# Tuning a minibinder against a Shewanella KfrA protein

The target is the KfrA N-terminal DNA-binding domain-containing protein from Shewanella.

Target sequence: MTPIEQVLTAAKKIYNDGREPTLALIKTKLGNSIPMRELIQGLQQFKSMSEADKQAIPADLAPTSPSNNEQTNLSQAEQADRIVQLETALNELKAEFITLKSQFEELQHSQMKQERDTQCM

Starting binder: SNPSLAAVRALLRAKFKRIAKEFDKNADELAELMSQNGDADENIKRIDEALDLREEAKKIVELLA

In silico complex, binder last:
């Protein structure tokens, strides 16, 4: 199976379960063996397919996707704003990660000292 | 009271678990917007970076287990 075919099959299975196929769910099913580009391409392909084309993917029987189309149709301006918000959130998470990693390194350093000091205790 | 190394490890492990979830959640939302609007190279790079950091955080959680 090509990586794209694996992504489409995983997305179909998630879709049949009544869930929205997401990168997190697909990655959970496929692991880290699939490059991110292939994951995105496969998910984009799955979402661009018509309902008839999605049913043609070999997986389970007809999905229950009476998606109520719950107004997630953002205007182009709203989508751009949402993307900026997500970029900002990811930048903040990256900064927080760097801080946490420094604290982790300090903890490891303290553990090395603790092991030397408590060797006979 | 003295916070033990075990207490500090547990707190830090929880913080890395939370930040891994946040990376995953935000990368997933960005990928959903990309799948609706087509491909954008900058967003692919941001998603890839976020997932790399998520994996690093998960490794640290295992080291702190």

Every structure here is a computed model of binder and target, so every outcome is a prediction rather than a measurement.

## E22R

In the binder's first helix, E22 rests against target L93. Is there any binding benefit from arginine here?

Result: Yes, a predicted benefit, and this mutant becomes the current lead. R22 keeps that contact and forms a salt bridge with target E96. Simply removing a negative charge near that glutamate may be what helps.

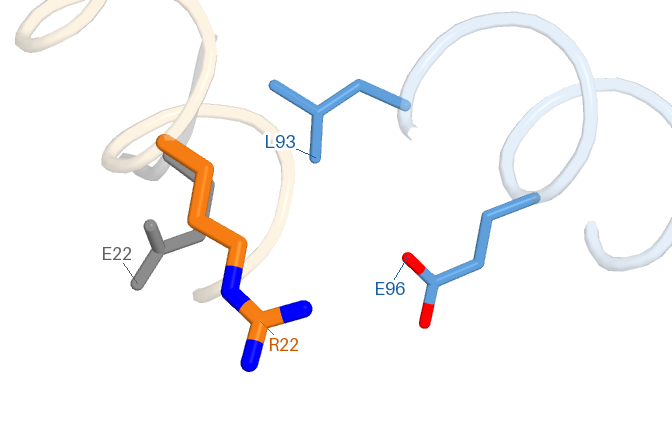
E22R beside target L93 and E96, with the old side chain gray, the new one orange and target residues blue. Here and below, any dashes link polar atoms that lie close in one sampled model; some don't hold up in repeat predictions, and the text doesn't count them.

## L5F, Q36K and D48E

Binder L5 touches target Q111 and Q114, Q36 contacts target T72 and Q79, and second-helix D48 pairs with target K27. Do these substitutions compromise binding relative to the current lead?

Result: No, they are a predicted improvement, and all carry forward. F5 adds target L107 and S110, K36 hydrogen-bonds to target T72's backbone, and E48 meets target M36. Broader nonpolar contact may help, but no substitution can take individual credit.

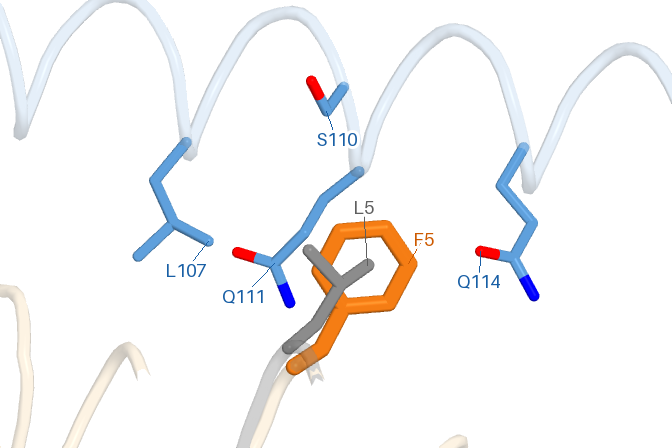
L5F with target L107, S110, Q111 and Q114.

## I19Y

First-helix I19 nestles among target L93, E96, F97 and L100. Is the binder improved by tyrosine?

Result: It appears not; predicted binding is unchanged, and I19 stays. Y19 hydrogen-bonds to target E96 while binder R22 loses its salt bridge, possibly an even trade.

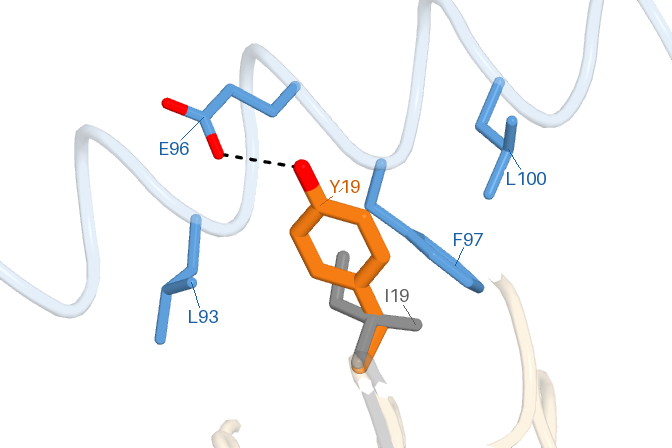
I19Y with target L93, E96, F97 and L100.

## E48I

Binder E48 lies against target M36. Does isoleucine impair binding?

Result: Yes, predicted binding is severely impaired, so E48 stays. I48 contacts target I40 and Q44 instead, and binder N26 and D28 lose hydrogen bonds to the target backbone. The branched side chain may shift how the binder sits.

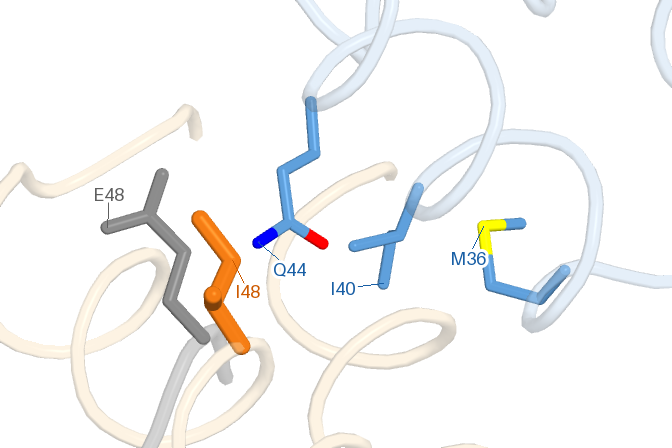
E48I with target M36, I40 and Q44.

## E29H

First-helix E29 forms a salt bridge with target R82 and touches target L86. Does histidine bring any benefit?

Result: No predicted benefit, no harm, and the current lead stands. H29 keeps only the leucine contact, suggesting the salt bridge is dispensable.

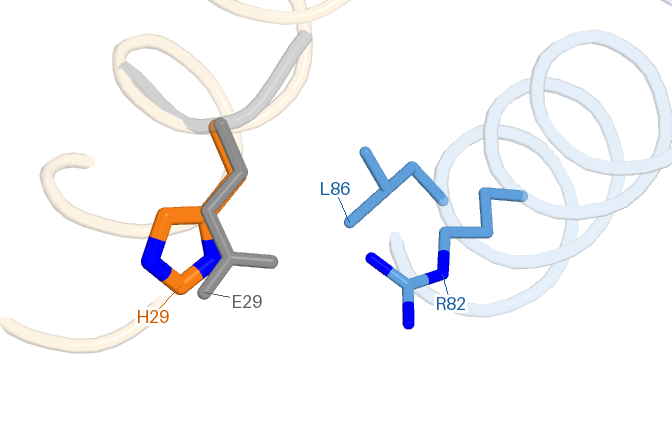
E29H with target R82 and L86.

## N2R, A27L, L33Q and L51A

Binder N2 has no stable partner, and A27 grazes target L23. Binder L33 meets target R82 and I83, while L51 meets target A24 and M36. Does this set compromise binding?

Result: Yes, heavily in the prediction, and it is dropped. R2 and L27 make no lasting contact, Q33 keeps the same partners, and A51 moves to target Q44. Losing leucine's hydrophobic bulk at 51 is one possible cause.

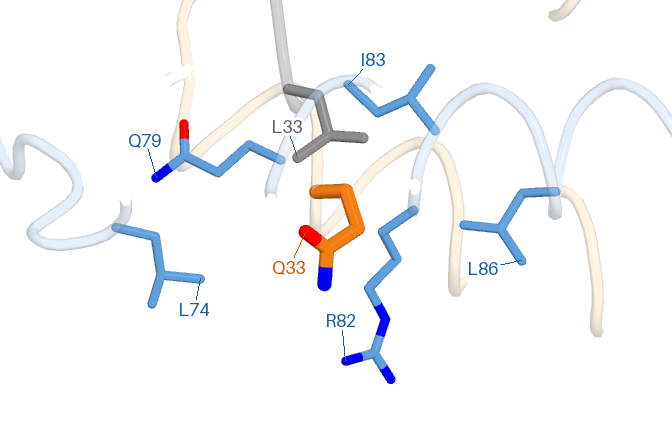
L33Q with target L74, Q79, R82, I83 and L86.

## A57I

Second-helix A57 sits against target F97. Is the binder improved by a larger isoleucine?

Result: It appears not; predicted binding worsens, so A57 stays. I57 still touches the ring, but binder F23 no longer does, which suggests crowding.

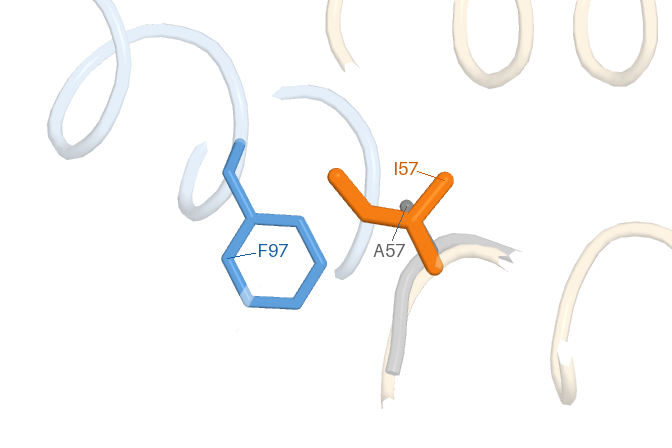
A57I with target F97.

## V8L, R22I, N26I and L63F

Binder V8 and L63 touch target L107 and F104, respectively. Binder R22 contacts target L93 and E96, and N26 hydrogen-bonds to target L86's backbone. Do these hydrophobic replacements impair binding?

Result: Yes, modeled binding is impaired, and none is kept. L8 and F63 retain their partners, I22 loses the salt bridge, and I26 trades its hydrogen bond for contact with target A89 and L90. The cost cannot be pinned on one substitution.

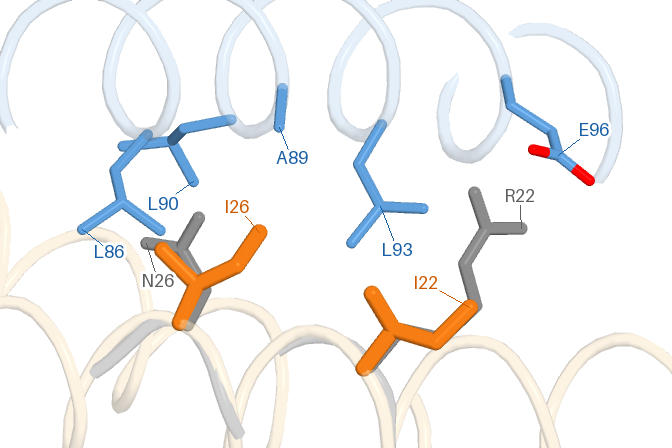
N26I and R22I with target L86, A89, L90, L93 and E96.

## E56W

Second-helix E56 touches target F97 and forms a salt bridge with target K101. Any binding benefit from tryptophan?

Result: None. It is a predicted liability, so E56 stays. W56 reaches the phenylalanine but cannot pair with the lysine, so lost charge or added bulk is probably responsible.

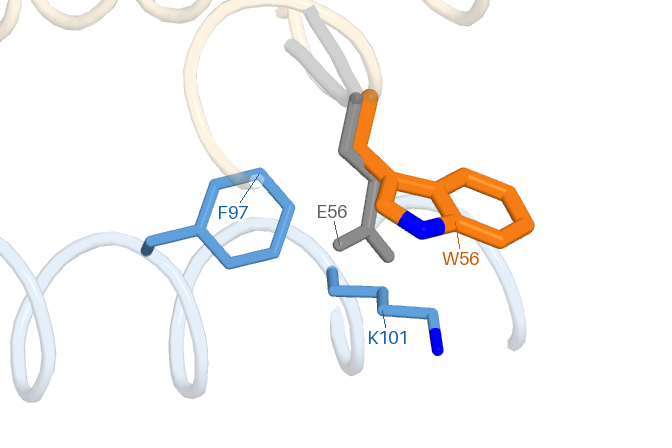
E56W with target F97 and K101.

## R22M

Binder R22 leans on target L93 and pairs with target E96. Does methionine compromise binding?

Result: No, it is predicted to match the current lead, which keeps R22. M22 holds the leucine contact without a salt bridge, supporting the idea that the earlier gain comes from removing glutamate.

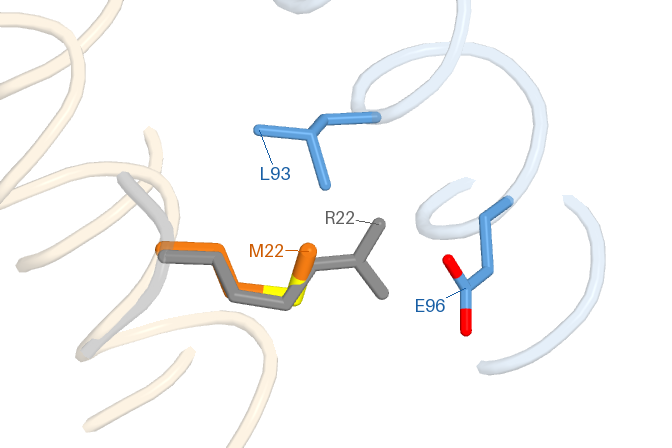
R22M with target L93 and E96.

## D39M

In the loop between the binder's helices, D39 forms a salt bridge with target R37. Is the binder improved by methionine?

Result: It appears so in the model, and this becomes the current lead. M39 lies across target R37, I40 and Q41, and its backbone hydrogen-bonds to that arginine. Wider packing by the flexible, nonpolar side chain likely outweighs the lost charge pair.

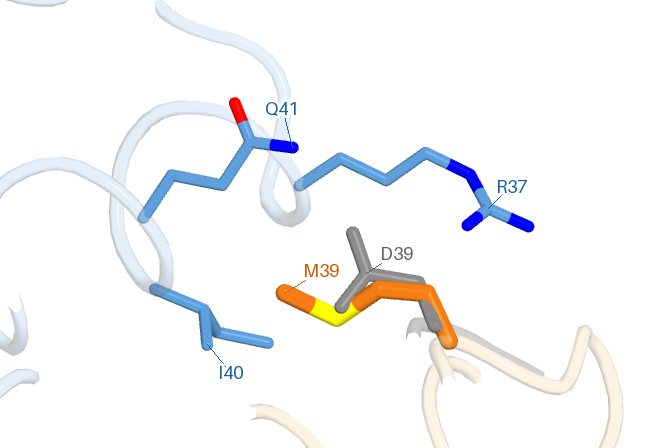
D39M with target R37, I40 and Q41.

## K36F

Binder K36 now only brushes target N69, Q71 and Q79. Does phenylalanine impair binding?

Result: No; predicted binding is left intact, and K36 stays. F36 settles against target T72 and Q79, polar neighbors that may offer an aromatic ring little reward.

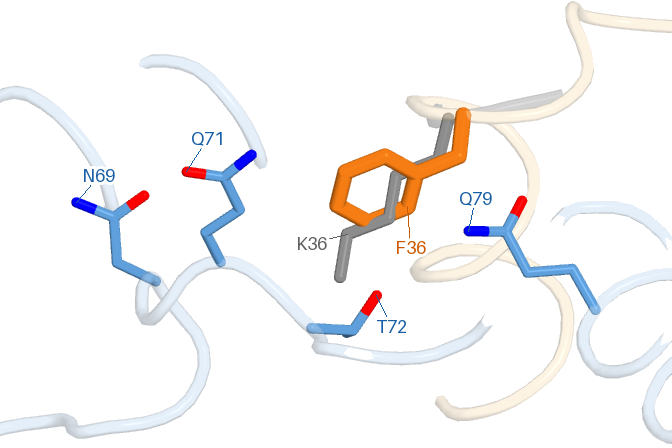
K36F with target N69, Q71, T72 and Q79.

## L64Y

Near the binder's C-terminus, L64 touches target F104. Is there any benefit from tyrosine?

Result: None; it is a computed liability and is set aside. Y64 keeps the contact while binder L63 loses it. The larger ring may fit poorly, though the contacts alone do not settle why.

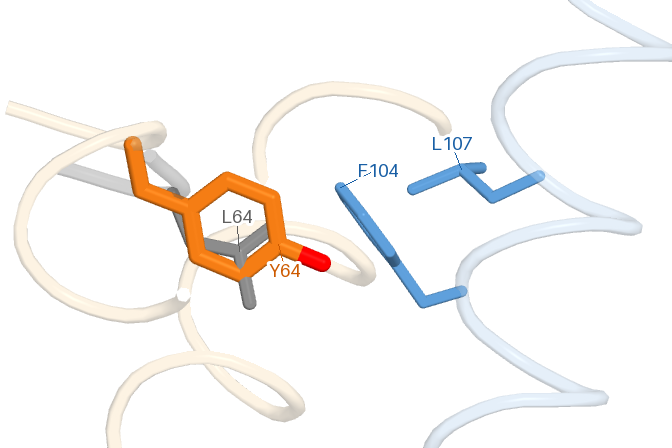
L64Y with target F104 and L107.

## R9F, I19Y, R22V and L51V

Binder R9 touches target L107 and hydrogen-bonds to target Q111. Binder I19 and R22 share target L93 and E96, and L51 covers target L23, A24 and M36. Do these substitutions compromise binding?

Result: Yes, predicted binding falls sharply, and the current lead stands. F9 loses the hydrogen bond, V22 the salt bridge and V51 the contact with target L23, while Y19 bonds to target E96. I19Y alone is neutral in an earlier lead, which points to the other substitutions or their combination.

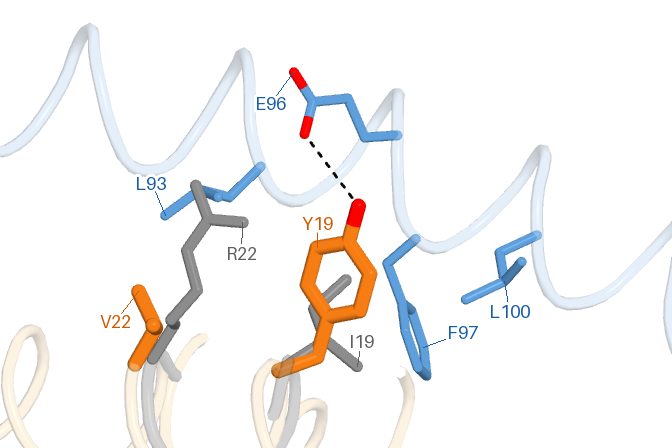
I19Y and R22V with target L93, E96, F97 and L100.

## F5L, K15R and D28E

Binder F5 contacts target L107, S110, Q111 and Q114, K15 touches target L100, and D28 engages target T22 and L23. Is the binder improved by this trio?

Result: It appears not; the prediction is about level, and none is kept. L5 loses target L107, R15 keeps its partner, and E28 gains a salt bridge with target K47. The effects may be small or may cancel.

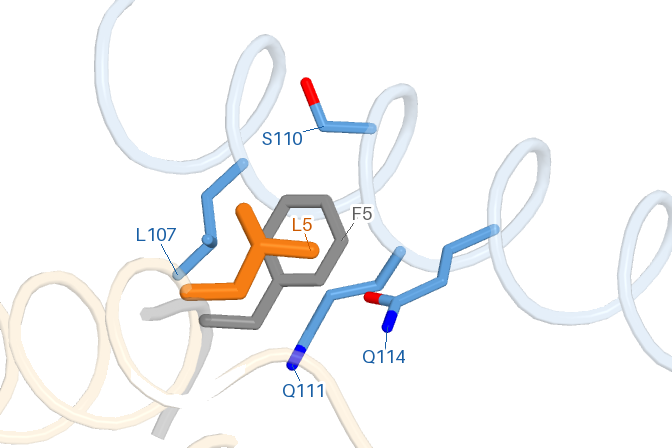
F5L with target L107, S110, Q111 and Q114.

## L33I

First-helix L33 rests on target Q79, R82 and I83. Does its isomer impair binding?

Result: No; modeled binding is intact, and L33 stays. I33 gives up only the glutamine, so that contact seems to matter little.

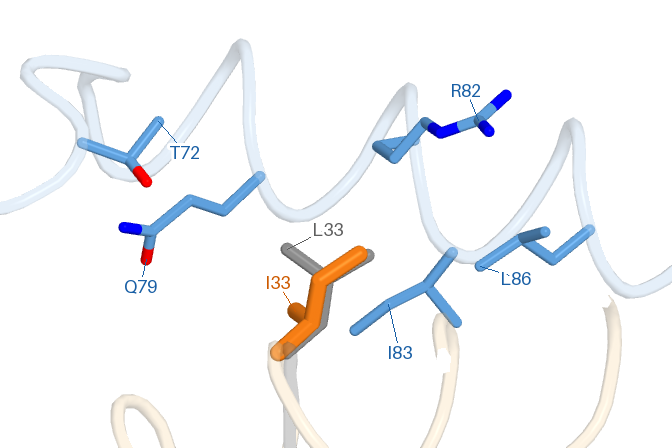
L33I with target T72, Q79, R82, I83 and L86.

## L64S

Binder L64 lies against target F104. Any benefit from a small, polar serine?

Result: No benefit or harm is predicted, and L64 stays. S64 still touches the ring. Binder L63 loses that contact just as it does with Y64, so tyrosine's penalty more plausibly reflects its bulk.

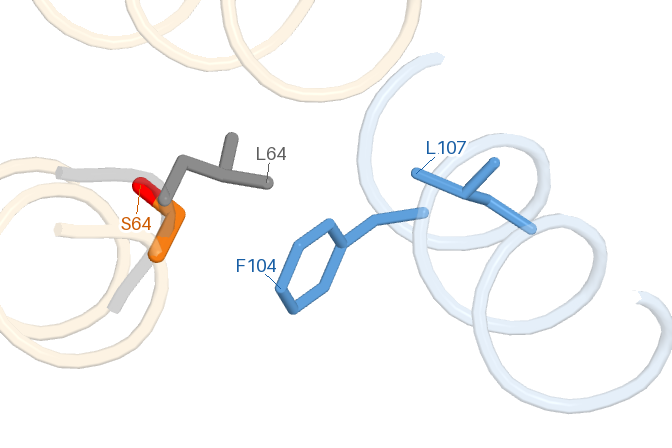
L64S with target F104 and L107.

## F23W, L33P, E48Q and A57L

Binder F23 contacts target L90, L93, K94 and F97, sharing the last with binder A57. Binder L33 meets target Q79, R82 and I83, and E48 meets target M36. Does this combination compromise binding?

Result: Yes, by a large predicted margin, and it is discarded. W23 loses target F97 and P33 retains only target I83, while Q48 and L57 keep their partners. Proline may distort the first helix and leucine may crowd position 57, but neither effect is isolated.

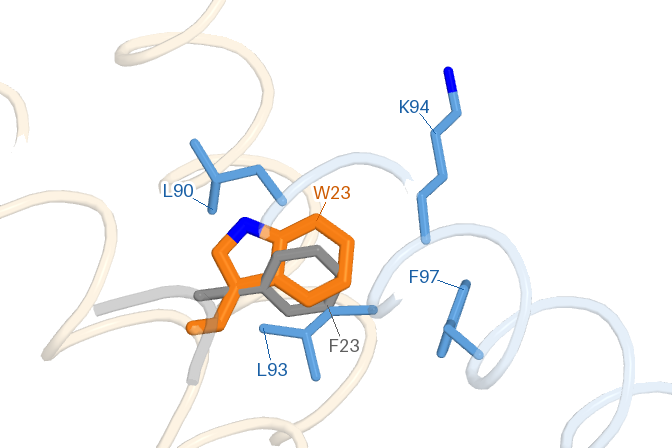
F23W with target L90, L93, K94 and F97.

## F23Y, N26D, M34I and L63I

Binder F23 sits among target L90, L93, K94 and F97, and N26 bonds to target L86's backbone. Binder M34 has no consistent partner, and L63 touches target F104. Do these substitutions impair binding?

Result: No, they improve predicted binding, and this mutant becomes the current lead. Y23 hydrogen-bonds to the backbone of target L93 and K94, and D26 rests against target L86 and L90. I34 skims target I40 and I83, while I63 keeps its partner. Tyrosine's added hydroxyl is a plausible contributor, but the gain belongs to the set.

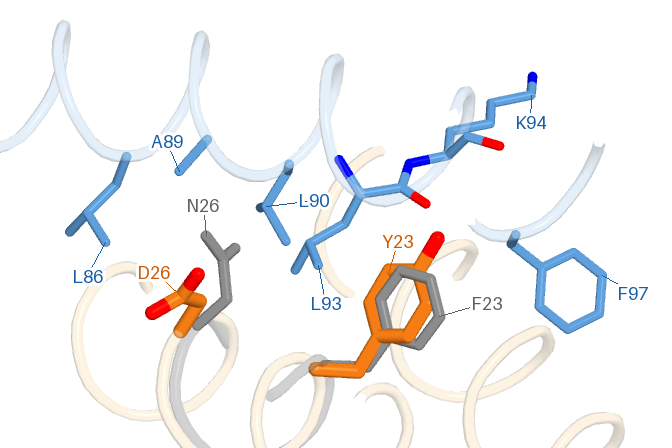
F23Y and N26D with target L86, A89, L90, L93, K94 and F97.

## The final design

The best design carries L5F, E22R, F23Y, N26D, M34I, Q36K, D39M, D48E and L63I. It is predicted to bind far better than the starting binder, with a confidently modeled interface.

Final sequence: SNPSFAAVRALLRAKFKRIAKRYDKDADELAELISKNGMADENIKRIEEALDLREEAKKIVEILA

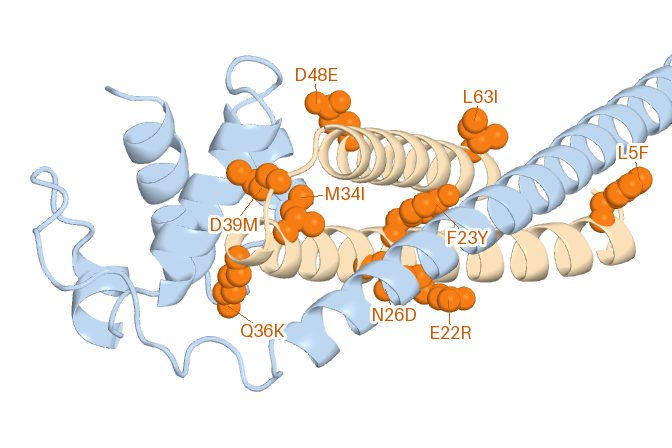
The final complex, with the target pale blue, the binder pale orange and side chains that differ from the start as orange spheres.

## What this target wants

The predictions favor hydrophobic coverage of the target's long helix from I83 to L107, supplied by binder positions including 5, 12, 16, 19, 23, 30, 33, 53 and 60. Alongside these, they favor arginine or methionine over glutamate at 22, glutamate at 56 facing target K101, and a small alanine at 57. Binder Y23 and D26 are favored as part of a group.

At the target's second patch, around L23, M36, R37 and I40, the models prefer methionine at binder position 39, glutamate at 48 and probably leucine at 51. Binder positions 29 and 36 look more forgiving.

The predictions argue against isoleucine at binder 48 or 57, bulky aromatics at 56 or 64 and, less certainly, proline within the first helix. Extra hydrophobic bulk appears to pay only where the target has room and a suitable surface for it.